# Editing a minibinder against a cysteine-rich CPCC domain

A tryptophan sits in a loop of the target, a cysteine-rich CPCC domain-containing protein, just ahead of a cysteine and two glycines. Two tyrosines and several acidic side chains share the site, which a 79-residue minibinder meets with its first and third helices. All structures and binding effects described here come from prediction, and none has been measured.

Target sequence: MLYPCLCCGYLTRDEPSNGYYDICPVCFWEDDPVQAEDHDWCGGANVPSLNQARENFKKYGAMEKRFVKDVRKPRNEEIPKG

Starting binder: RSLAESRLMLTRAVETVDNLMSKLEEVGSTSAEAIALRDGLIELRSTSIDLYDRNLDVDPVMEPMFNIYIAVYRFVKRQ

Structure prediction before any mutation:
Amino acid sequence: MLYPCLCCGYLTRDEPSNGYYDICPVCFWEDDPVQAEDHDWCGGANVPSLNQARENFKKYGAMEKRFVKDVRKPRNEEIPKG
Amino acid sequence: RSLAESRLMLTRAVETVDNLMSKLEEVGSTSAEAIALRDGLIELRSTSIDLYDRNLDVDPVMEPMFNIYIAVYRFVKRQ
Repeated sequence: MLYPCLCCGYLTRDEPSNGYYDICPVCFWEDDPVQAEDHDWCGGANVPSLNQARENFKKYGAMEKRFVKDVRKPRNEEIPKG
Repeated sequence: RSLAESRLMLTRAVETVDNLMSKLEEVGSTSAEAIALRDGLIELRSTSIDLYDRNLDVDPVMEPMFNIYIAVYRFVKRQ
């Protein structure tokens, strides 16, 4: 069973996001236990906060602009069904 | 966990340490607690680089990273 990334919402996780530092291949958000609970905390495992990363994904297609060339589009099984 | 994943996590651990050190610098505290946190981050950075250079697993730094991160977070929030 796949679980959503906290940043992009695509089902890229093998487990619920629990702060174990796994990196989402679609947006490059790293599961950070502090940033998962404090959505405005910058400068953890991710330079942007979760709120900033979500906005960046909408704008650039990655949680941070520098990762735009590193991400991939979600696979069909990674797209949530309605 | 694969060796490739472990090596990626080690490089990200170093970046996390650097981000947390920047957070401490922003606060500008010279307290004994701030100094101890910075010293712990420096040591963890060195360990992470050593593990990476020796092609060793990330596991030994994961719990220390979590503990120091929480301590830095709480310290910064109290300022």

Each design makes one edit to the binder in the best design so far and is compared with that design. An edit is carried forward only if it improves the prediction.

## Tryptophan in place of Lys77

The binder's Lys77, in the third helix, forms a salt bridge with the target's Asp38. Is tryptophan here favourable or unfavourable for binding?

It is predicted to be strongly unfavourable. The new ring only grazes Asp38 and Trp41 of the target, so a charge pair is probably given up for little in return.

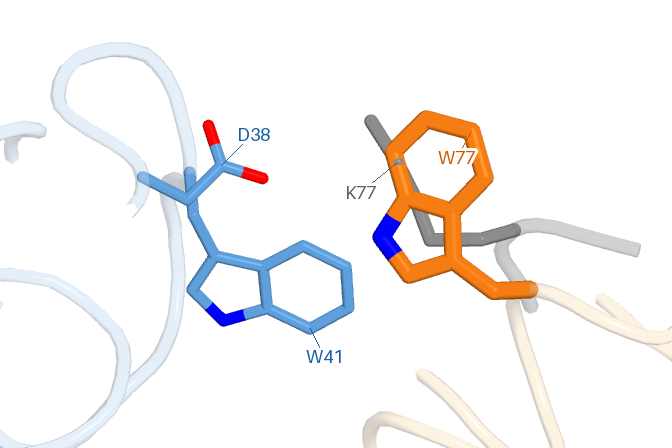
Tryptophan in place of Lys77 beside Asp38 and Trp41, with the old side chain gray, the new one orange and the target's residues blue. Each close-up shows one of several predicted models, with close polar atoms joined by dashes; only those that persist from model to model count as bonds in the text.

## Tyrosine in place of Arg12

Arg12, in the binder's first helix, forms a salt bridge with the target's Glu30 and a hydrogen bond to the backbone of Ala45. Does a design with tyrosine here outperform the best design so far?

No, it underperforms in the prediction. Tyrosine rests against the target's Ile23 and Glu30 but makes neither polar link, which likely explains the drop.

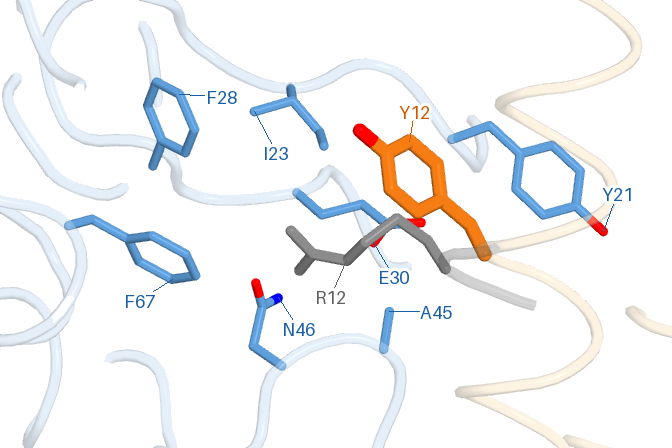
Tyrosine in place of Arg12, with target residues including Ile23, Glu30 and Ala45.

## Valine in place of Met9

The binder's Met9, in the first helix, lies against the target's Tyr21. Does valine improve or worsen binding?

Neither; the edit looks neutral in the model. The shorter valine only brushes the target's Tyr21, Ile23 and Glu30. Methionine's contact may be worth little, or new contacts from the binder's Arg1 and Arg12 may compensate.

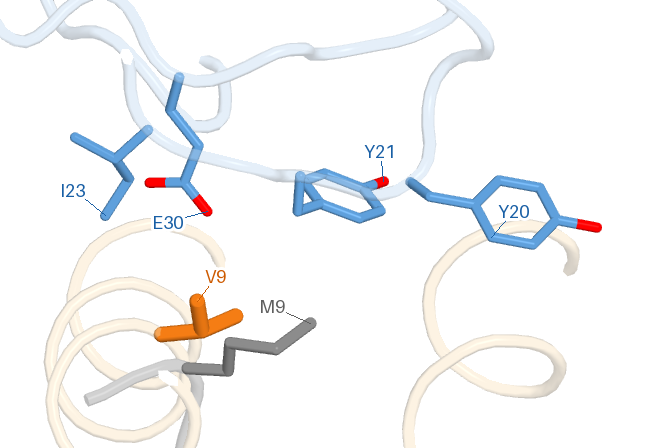
Valine in place of Met9, near the target's Tyr21, Ile23 and Glu30.

## Lysine in place of Tyr73

Tyr73, in the binder's third helix, covers the target's Val34, Asp38 and Trp41 and hydrogen-bonds to Asp38. Does lysine weaken or strengthen the grip?

It weakens the predicted grip considerably. Lysine reaches the same residues and even forms a salt bridge with Asp38, so the contacts alone do not explain the loss. Holding a charge beside the nonpolar Val34 and Trp41 may cost more than the bridge repays.

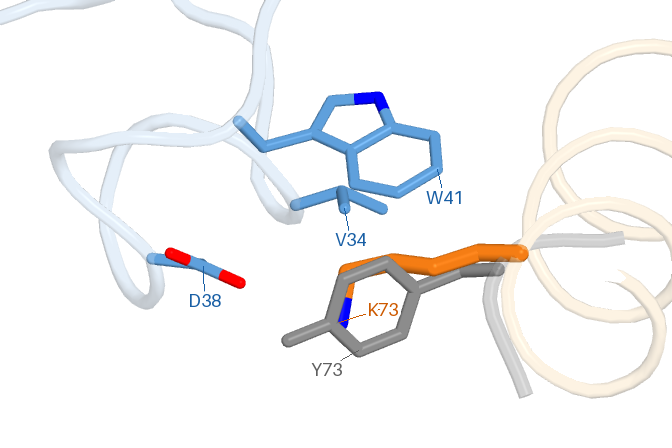
Lysine in place of Tyr73, by the target's Val34, Asp38 and Trp41.

## Alanine in place of Tyr73

Will the target be bound less tightly if alanine replaces that same tyrosine, with its ring contacts and its bond to the target's Asp38?

No, about equally tightly, the model suggests. Alanine still touches the target's Val34 and Trp41 but lets go of Asp38. The ring appears dispensable, which points to lysine itself as the trouble in the previous design.

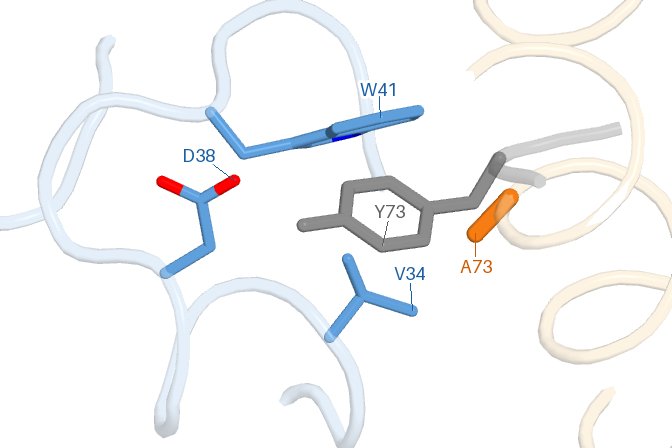
Alanine in place of Tyr73, with the target's Val34, Asp38 and Trp41.

## Arginine in place of Phe66

The binder's Phe66, in the third helix, leans on the target's Pro33. Is arginine favourable or unfavourable here?

It is computed to be strongly favourable, and this becomes the best design so far. Arginine keeps the Pro33 contact, lies along the target's Tyr20 and hydrogen-bonds to the backbone of Asn18 and Gly19, while its own backbone bonds to Tyr21. It probably suits this loop because its long stem can pack while its tip donates bonds that phenylalanine cannot.

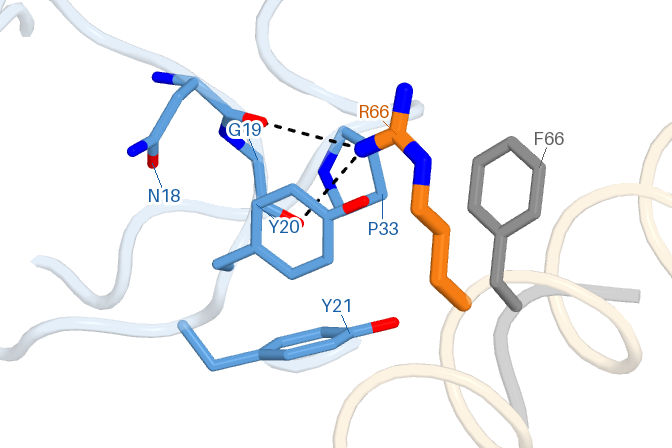
Arginine in place of Phe66, among the target's Asn18, Gly19, Tyr20, Tyr21 and Pro33.

## Tyrosine in place of Glu5

Glu5, early in the binder's first helix, has no lasting contact with the target. Does a design with tyrosine here outperform the best design so far?

Yes, it does in the prediction, and the edit joins the binder's Arg66. Tyrosine settles on the target's Ile23 and hydrogen-bonds to its backbone and to Asp22. These links plausibly help, though they come at a price: the binder's Arg1 loses a salt bridge to Asp22, and Arg12 loses some contacts.

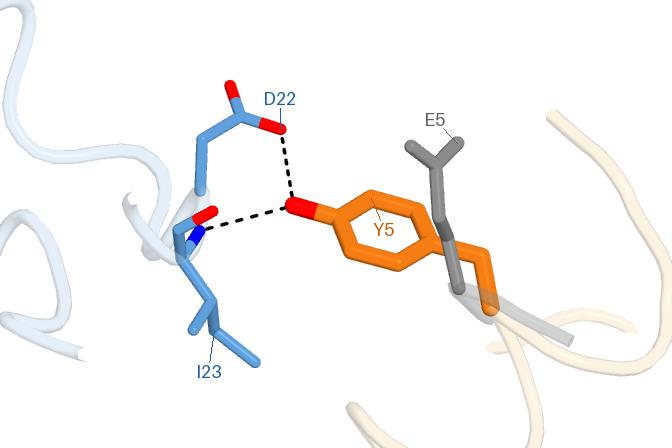
Tyrosine in place of Glu5, beside the target's Asp22 and Ile23.

## Glutamate in place of Leu8

Leu8, in the binder's first helix, nestles against the target's Ile23 and Phe28. Does glutamate improve or worsen binding?

It worsens predicted binding. Glutamate hardly reaches either residue, and a carboxylate is probably a poor partner for this hydrophobic pair.

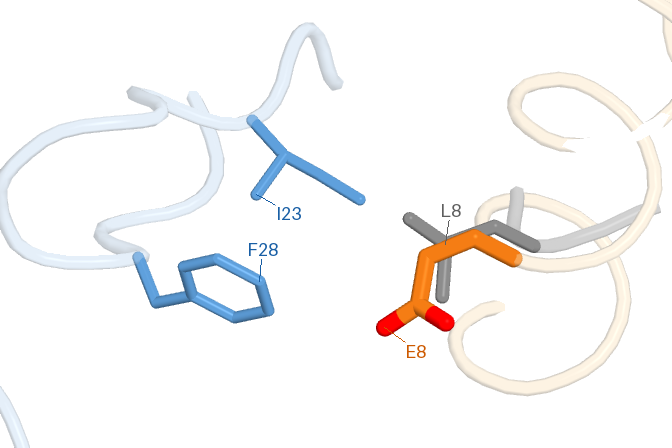
Glutamate in place of Leu8, near the target's Ile23 and Phe28.

## Proline in place of Met9

The binder's Met9 still rests on the target's Tyr21. Does proline weaken or strengthen the grip?

It greatly weakens the modelled grip. Proline makes no consistent contact, and the binder's Tyr5 loses its hold on the target's Asp22 and Ile23. Since valine was tolerated, the likely cause is distortion of the helix by proline, which has no backbone hydrogen to donate.

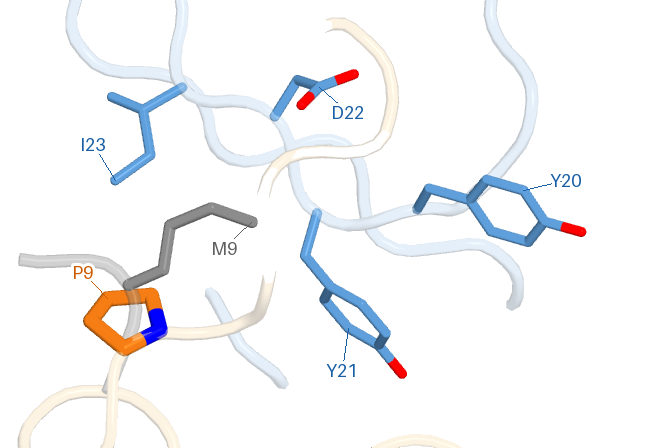
Proline in place of Met9, with the target's Tyr20, Tyr21, Asp22 and Ile23.

## Arginine in place of Ile70

Ile70, in the binder's third helix, just skims the target's Val34. Will the target be bound less tightly with arginine here?

Yes, much less tightly, by prediction. Arginine meets Val34 and hydrogen-bonds to the target's Tyr21, but the binder shifts: its Tyr5 loses both hydrogen bonds and its Leu8 leaves the target's Ile23. Making room for the longer side chain seems to unseat the first helix.

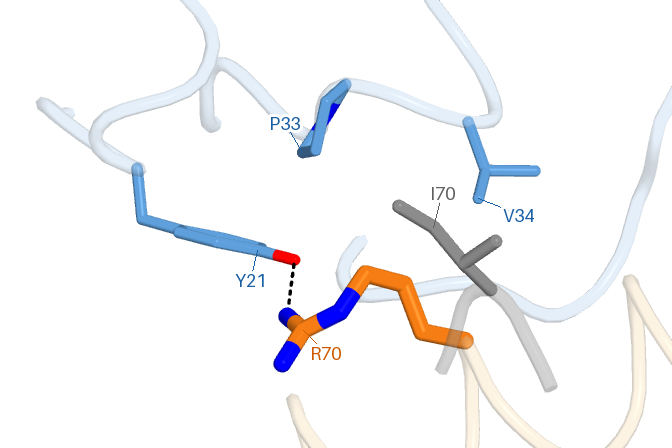
Arginine in place of Ile70, near the target's Tyr21, Pro33 and Val34.

## Isoleucine in place of Met62

The binder's Met62, in the third helix, touches the target's Tyr20. Is isoleucine favourable or unfavourable?

It is predicted to be favourable, and is carried forward with the binder's Tyr5 and Arg66. Isoleucine contacts both Tyr20 and Tyr21 of the target, and the binder's Tyr69 now reaches Tyr21 too. A compact, branched side chain may fit these rings better than flexible methionine.

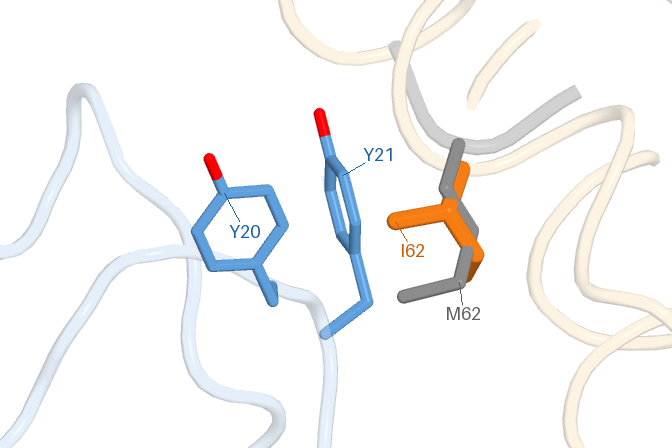
Isoleucine in place of Met62, against the target's Tyr20 and Tyr21.

## Phenylalanine in place of Tyr5

The binder's Tyr5 sits on the target's Ile23 and bonds to its backbone and to Asp22. Does a design with phenylalanine outperform the best design so far?

No, it is expected to underperform. The ring stays on Ile23, but both hydrogen bonds go with the hydroxyl. A ring in this spot apparently needs a polar tip to satisfy the groups it covers.

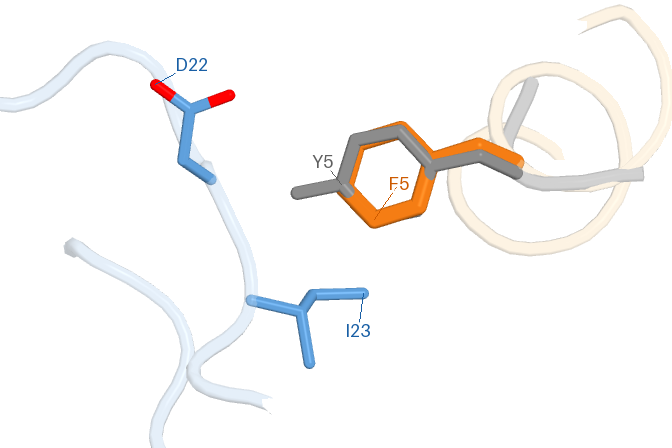
Phenylalanine in place of Tyr5, beside the target's Asp22 and Ile23.

## Leucine in place of Met65

Met65, in the binder's third helix, presses on the target's Tyr21. Does leucine improve or worsen binding?

Neither; the prediction hardly moves. Leucine keeps the contact, and its backbone hydrogen-bonds to Tyr21. Either nonpolar side chain seems adequate.

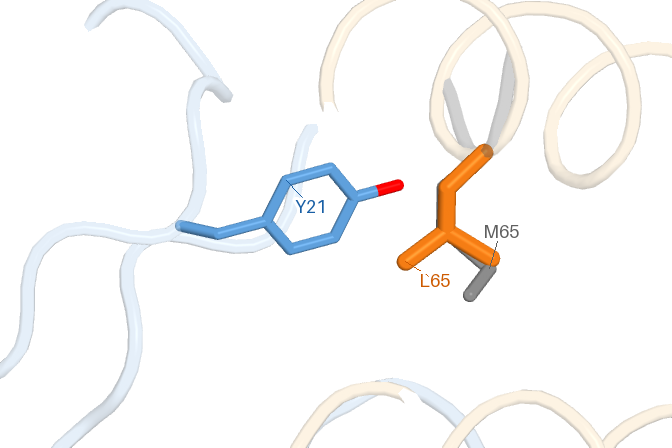
Leucine in place of Met65, next to the target's Tyr21.

## Glutamate in place of Tyr5

This edit restores the binder's original residue, replacing the tyrosine that links to the target's Asp22 and Ile23. Does it weaken or strengthen the grip?

Neither; the computed grip is essentially unchanged, and tyrosine stays. Glutamate finds no stable partner, but the binder's Arg1 regains its salt bridge to Asp22 and Met9 reaches Ile23. That may compensate, although the contacts do not fully explain why tyrosine's earlier advantage fails to reappear.

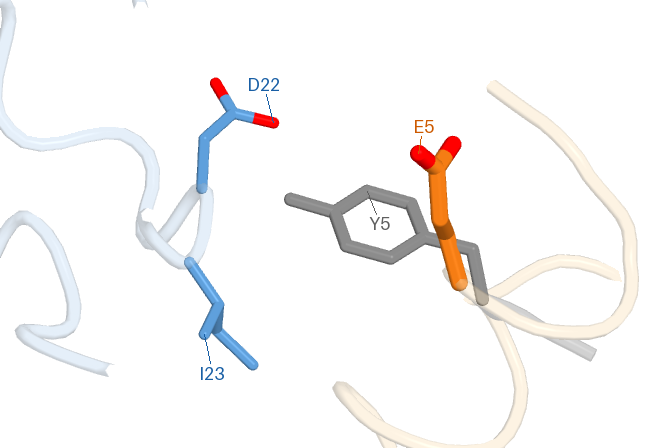
Glutamate in place of Tyr5, near the target's Asp22 and Ile23.

## Valine in place of Ile62

The binder's Ile62 spans the target's Tyr20 and Tyr21. Will the target be bound less tightly with valine?

No, about as tightly in the model. Valine touches both rings, suggesting that the branched shape matters more than isoleucine's extra carbon.

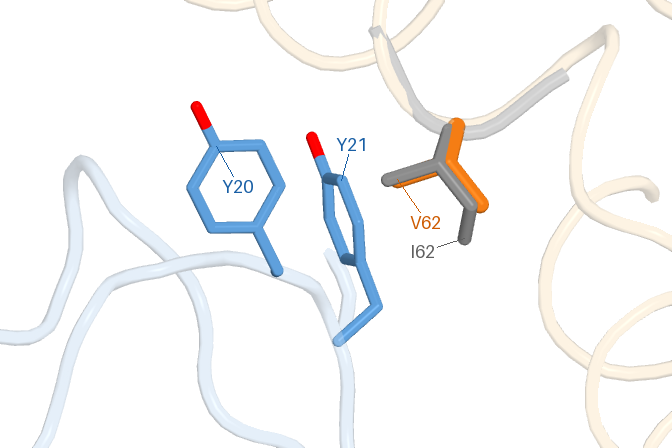
Valine in place of Ile62, against the target's Tyr20 and Tyr21.

## Valine in place of Tyr73

The binder's Tyr73 still covers the target's Val34 and Trp41 and bonds to Asp38. Is valine favourable or unfavourable?

Neither; it is predicted to be neutral. Like alanine, valine keeps Val34 and Trp41 and releases Asp38, so modest nonpolar contact appears sufficient.

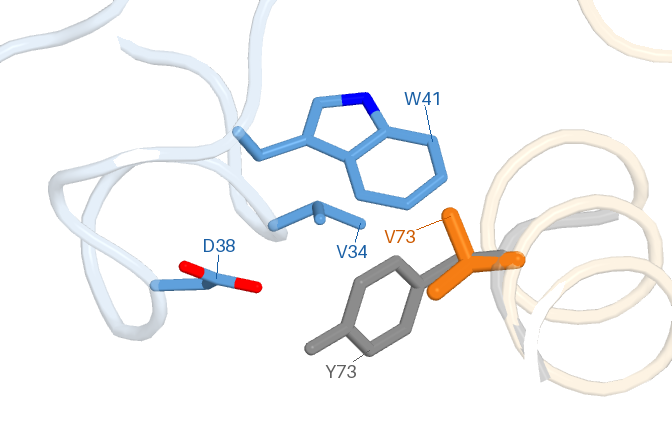
Valine in place of Tyr73, with the target's Val34, Asp38 and Trp41.

## Isoleucine in place of Leu20

Leu20, in the binder's first helix, makes only glancing contact with the target's Gly43. Does a design with isoleucine outperform the best design so far?

No, its predicted performance is on par. Isoleucine stays just as marginal, which probably leaves little to gain or lose.

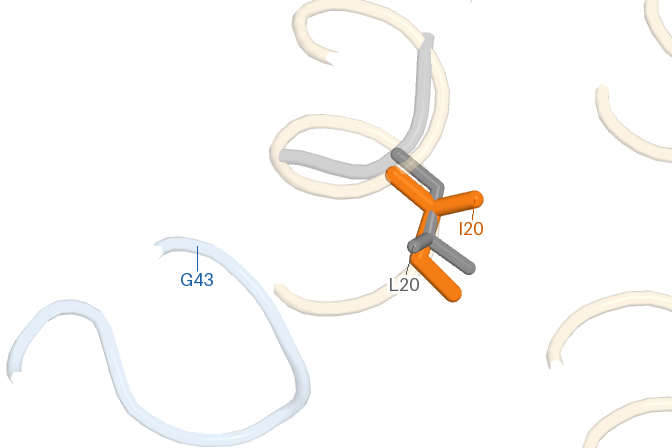
Isoleucine in place of Leu20, near the target's Gly43.

## Valine in place of Arg12

The binder's Arg12 now pairs with the target's Glu30, hydrogen-bonds to Asn46 and the Ala45 backbone, and touches Phe67, though it lies near the like charge of the target's Arg66. Does valine improve or worsen binding?

It sharply worsens predicted binding. Valine touches Glu30 and Ala45 but makes no polar bonds. As with tyrosine, losing that network likely outweighs any relief from charge repulsion.

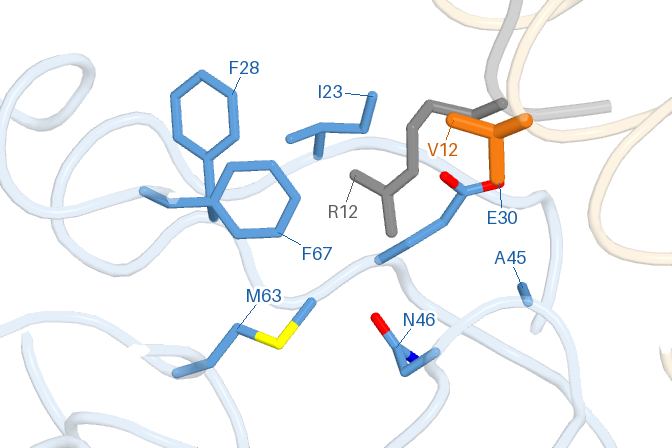
Valine in place of Arg12, with target residues including Glu30, Ala45, Asn46 and Phe67.

## Asparagine in place of Lys23

Lys23, in the binder's first helix, lies along the target's Trp41 and Gly43 and hydrogen-bonds to the backbone of Cys42. Does asparagine weaken or strengthen the grip?

Neither; the modelled grip is much the same. Asparagine gives up the packing but bonds to the backbone of both Cys42 and Gly43, apparently an even trade.

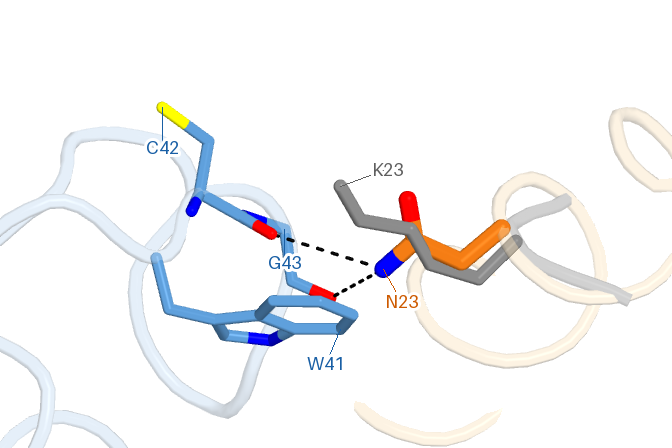
Asparagine in place of Lys23, by the target's Trp41, Cys42 and Gly43.

## What this target wants from a binder

The best design overall has tyrosine in place of Glu5, isoleucine in place of Met62 and arginine in place of Phe66. It is predicted to bind far better than the starting design, with a confidently modelled interface.

Final binder: RSLAYSRLMLTRAVETVDNLMSKLEEVGSTSAEAIALRDGLIELRSTSIDLYDRNLDVDPVIEPMRNIYIAVYRFVKRQ

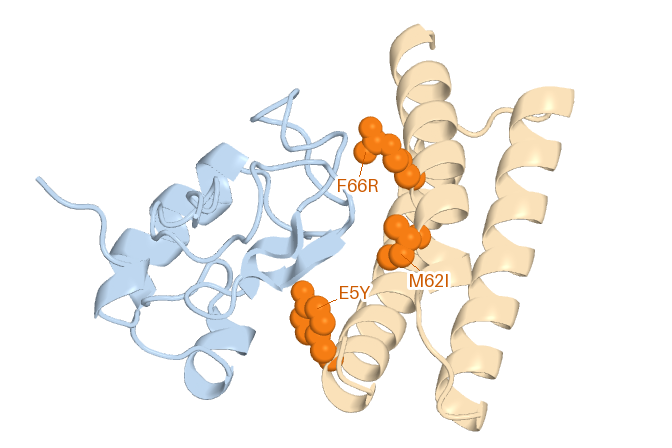
The whole final complex, with the target pale blue, the binder pale orange and the side chains that differ from the start as orange spheres.

The predictions favor long, positively charged side chains at three binder positions: Arg12 for the target's Glu30 and nearby loop, Arg66 for the backbone of Asn18 and Gly19, and Lys77 for Asp38. They also favor hydrophobic partners: leucine at binder position 8 for the target's Ile23 and Phe28, and isoleucine or valine at 62 for Tyr20 and Tyr21. The binder's Tyr69 makes extensive contacts, but its contribution is untested.

At binder position 5, tyrosine is preferred to phenylalanine, though its edge over glutamate is uncertain. Position 73 accepts tyrosine, alanine or valine, position 65 methionine or leucine, and position 23 lysine or asparagine.

The predictions argue against glutamate at binder position 8, proline at 9, arginine at 70 and lysine at 73. On this target, a new salt bridge or hydrogen bond may not pay if it puts charge on a nonpolar patch or moves the binder out of position.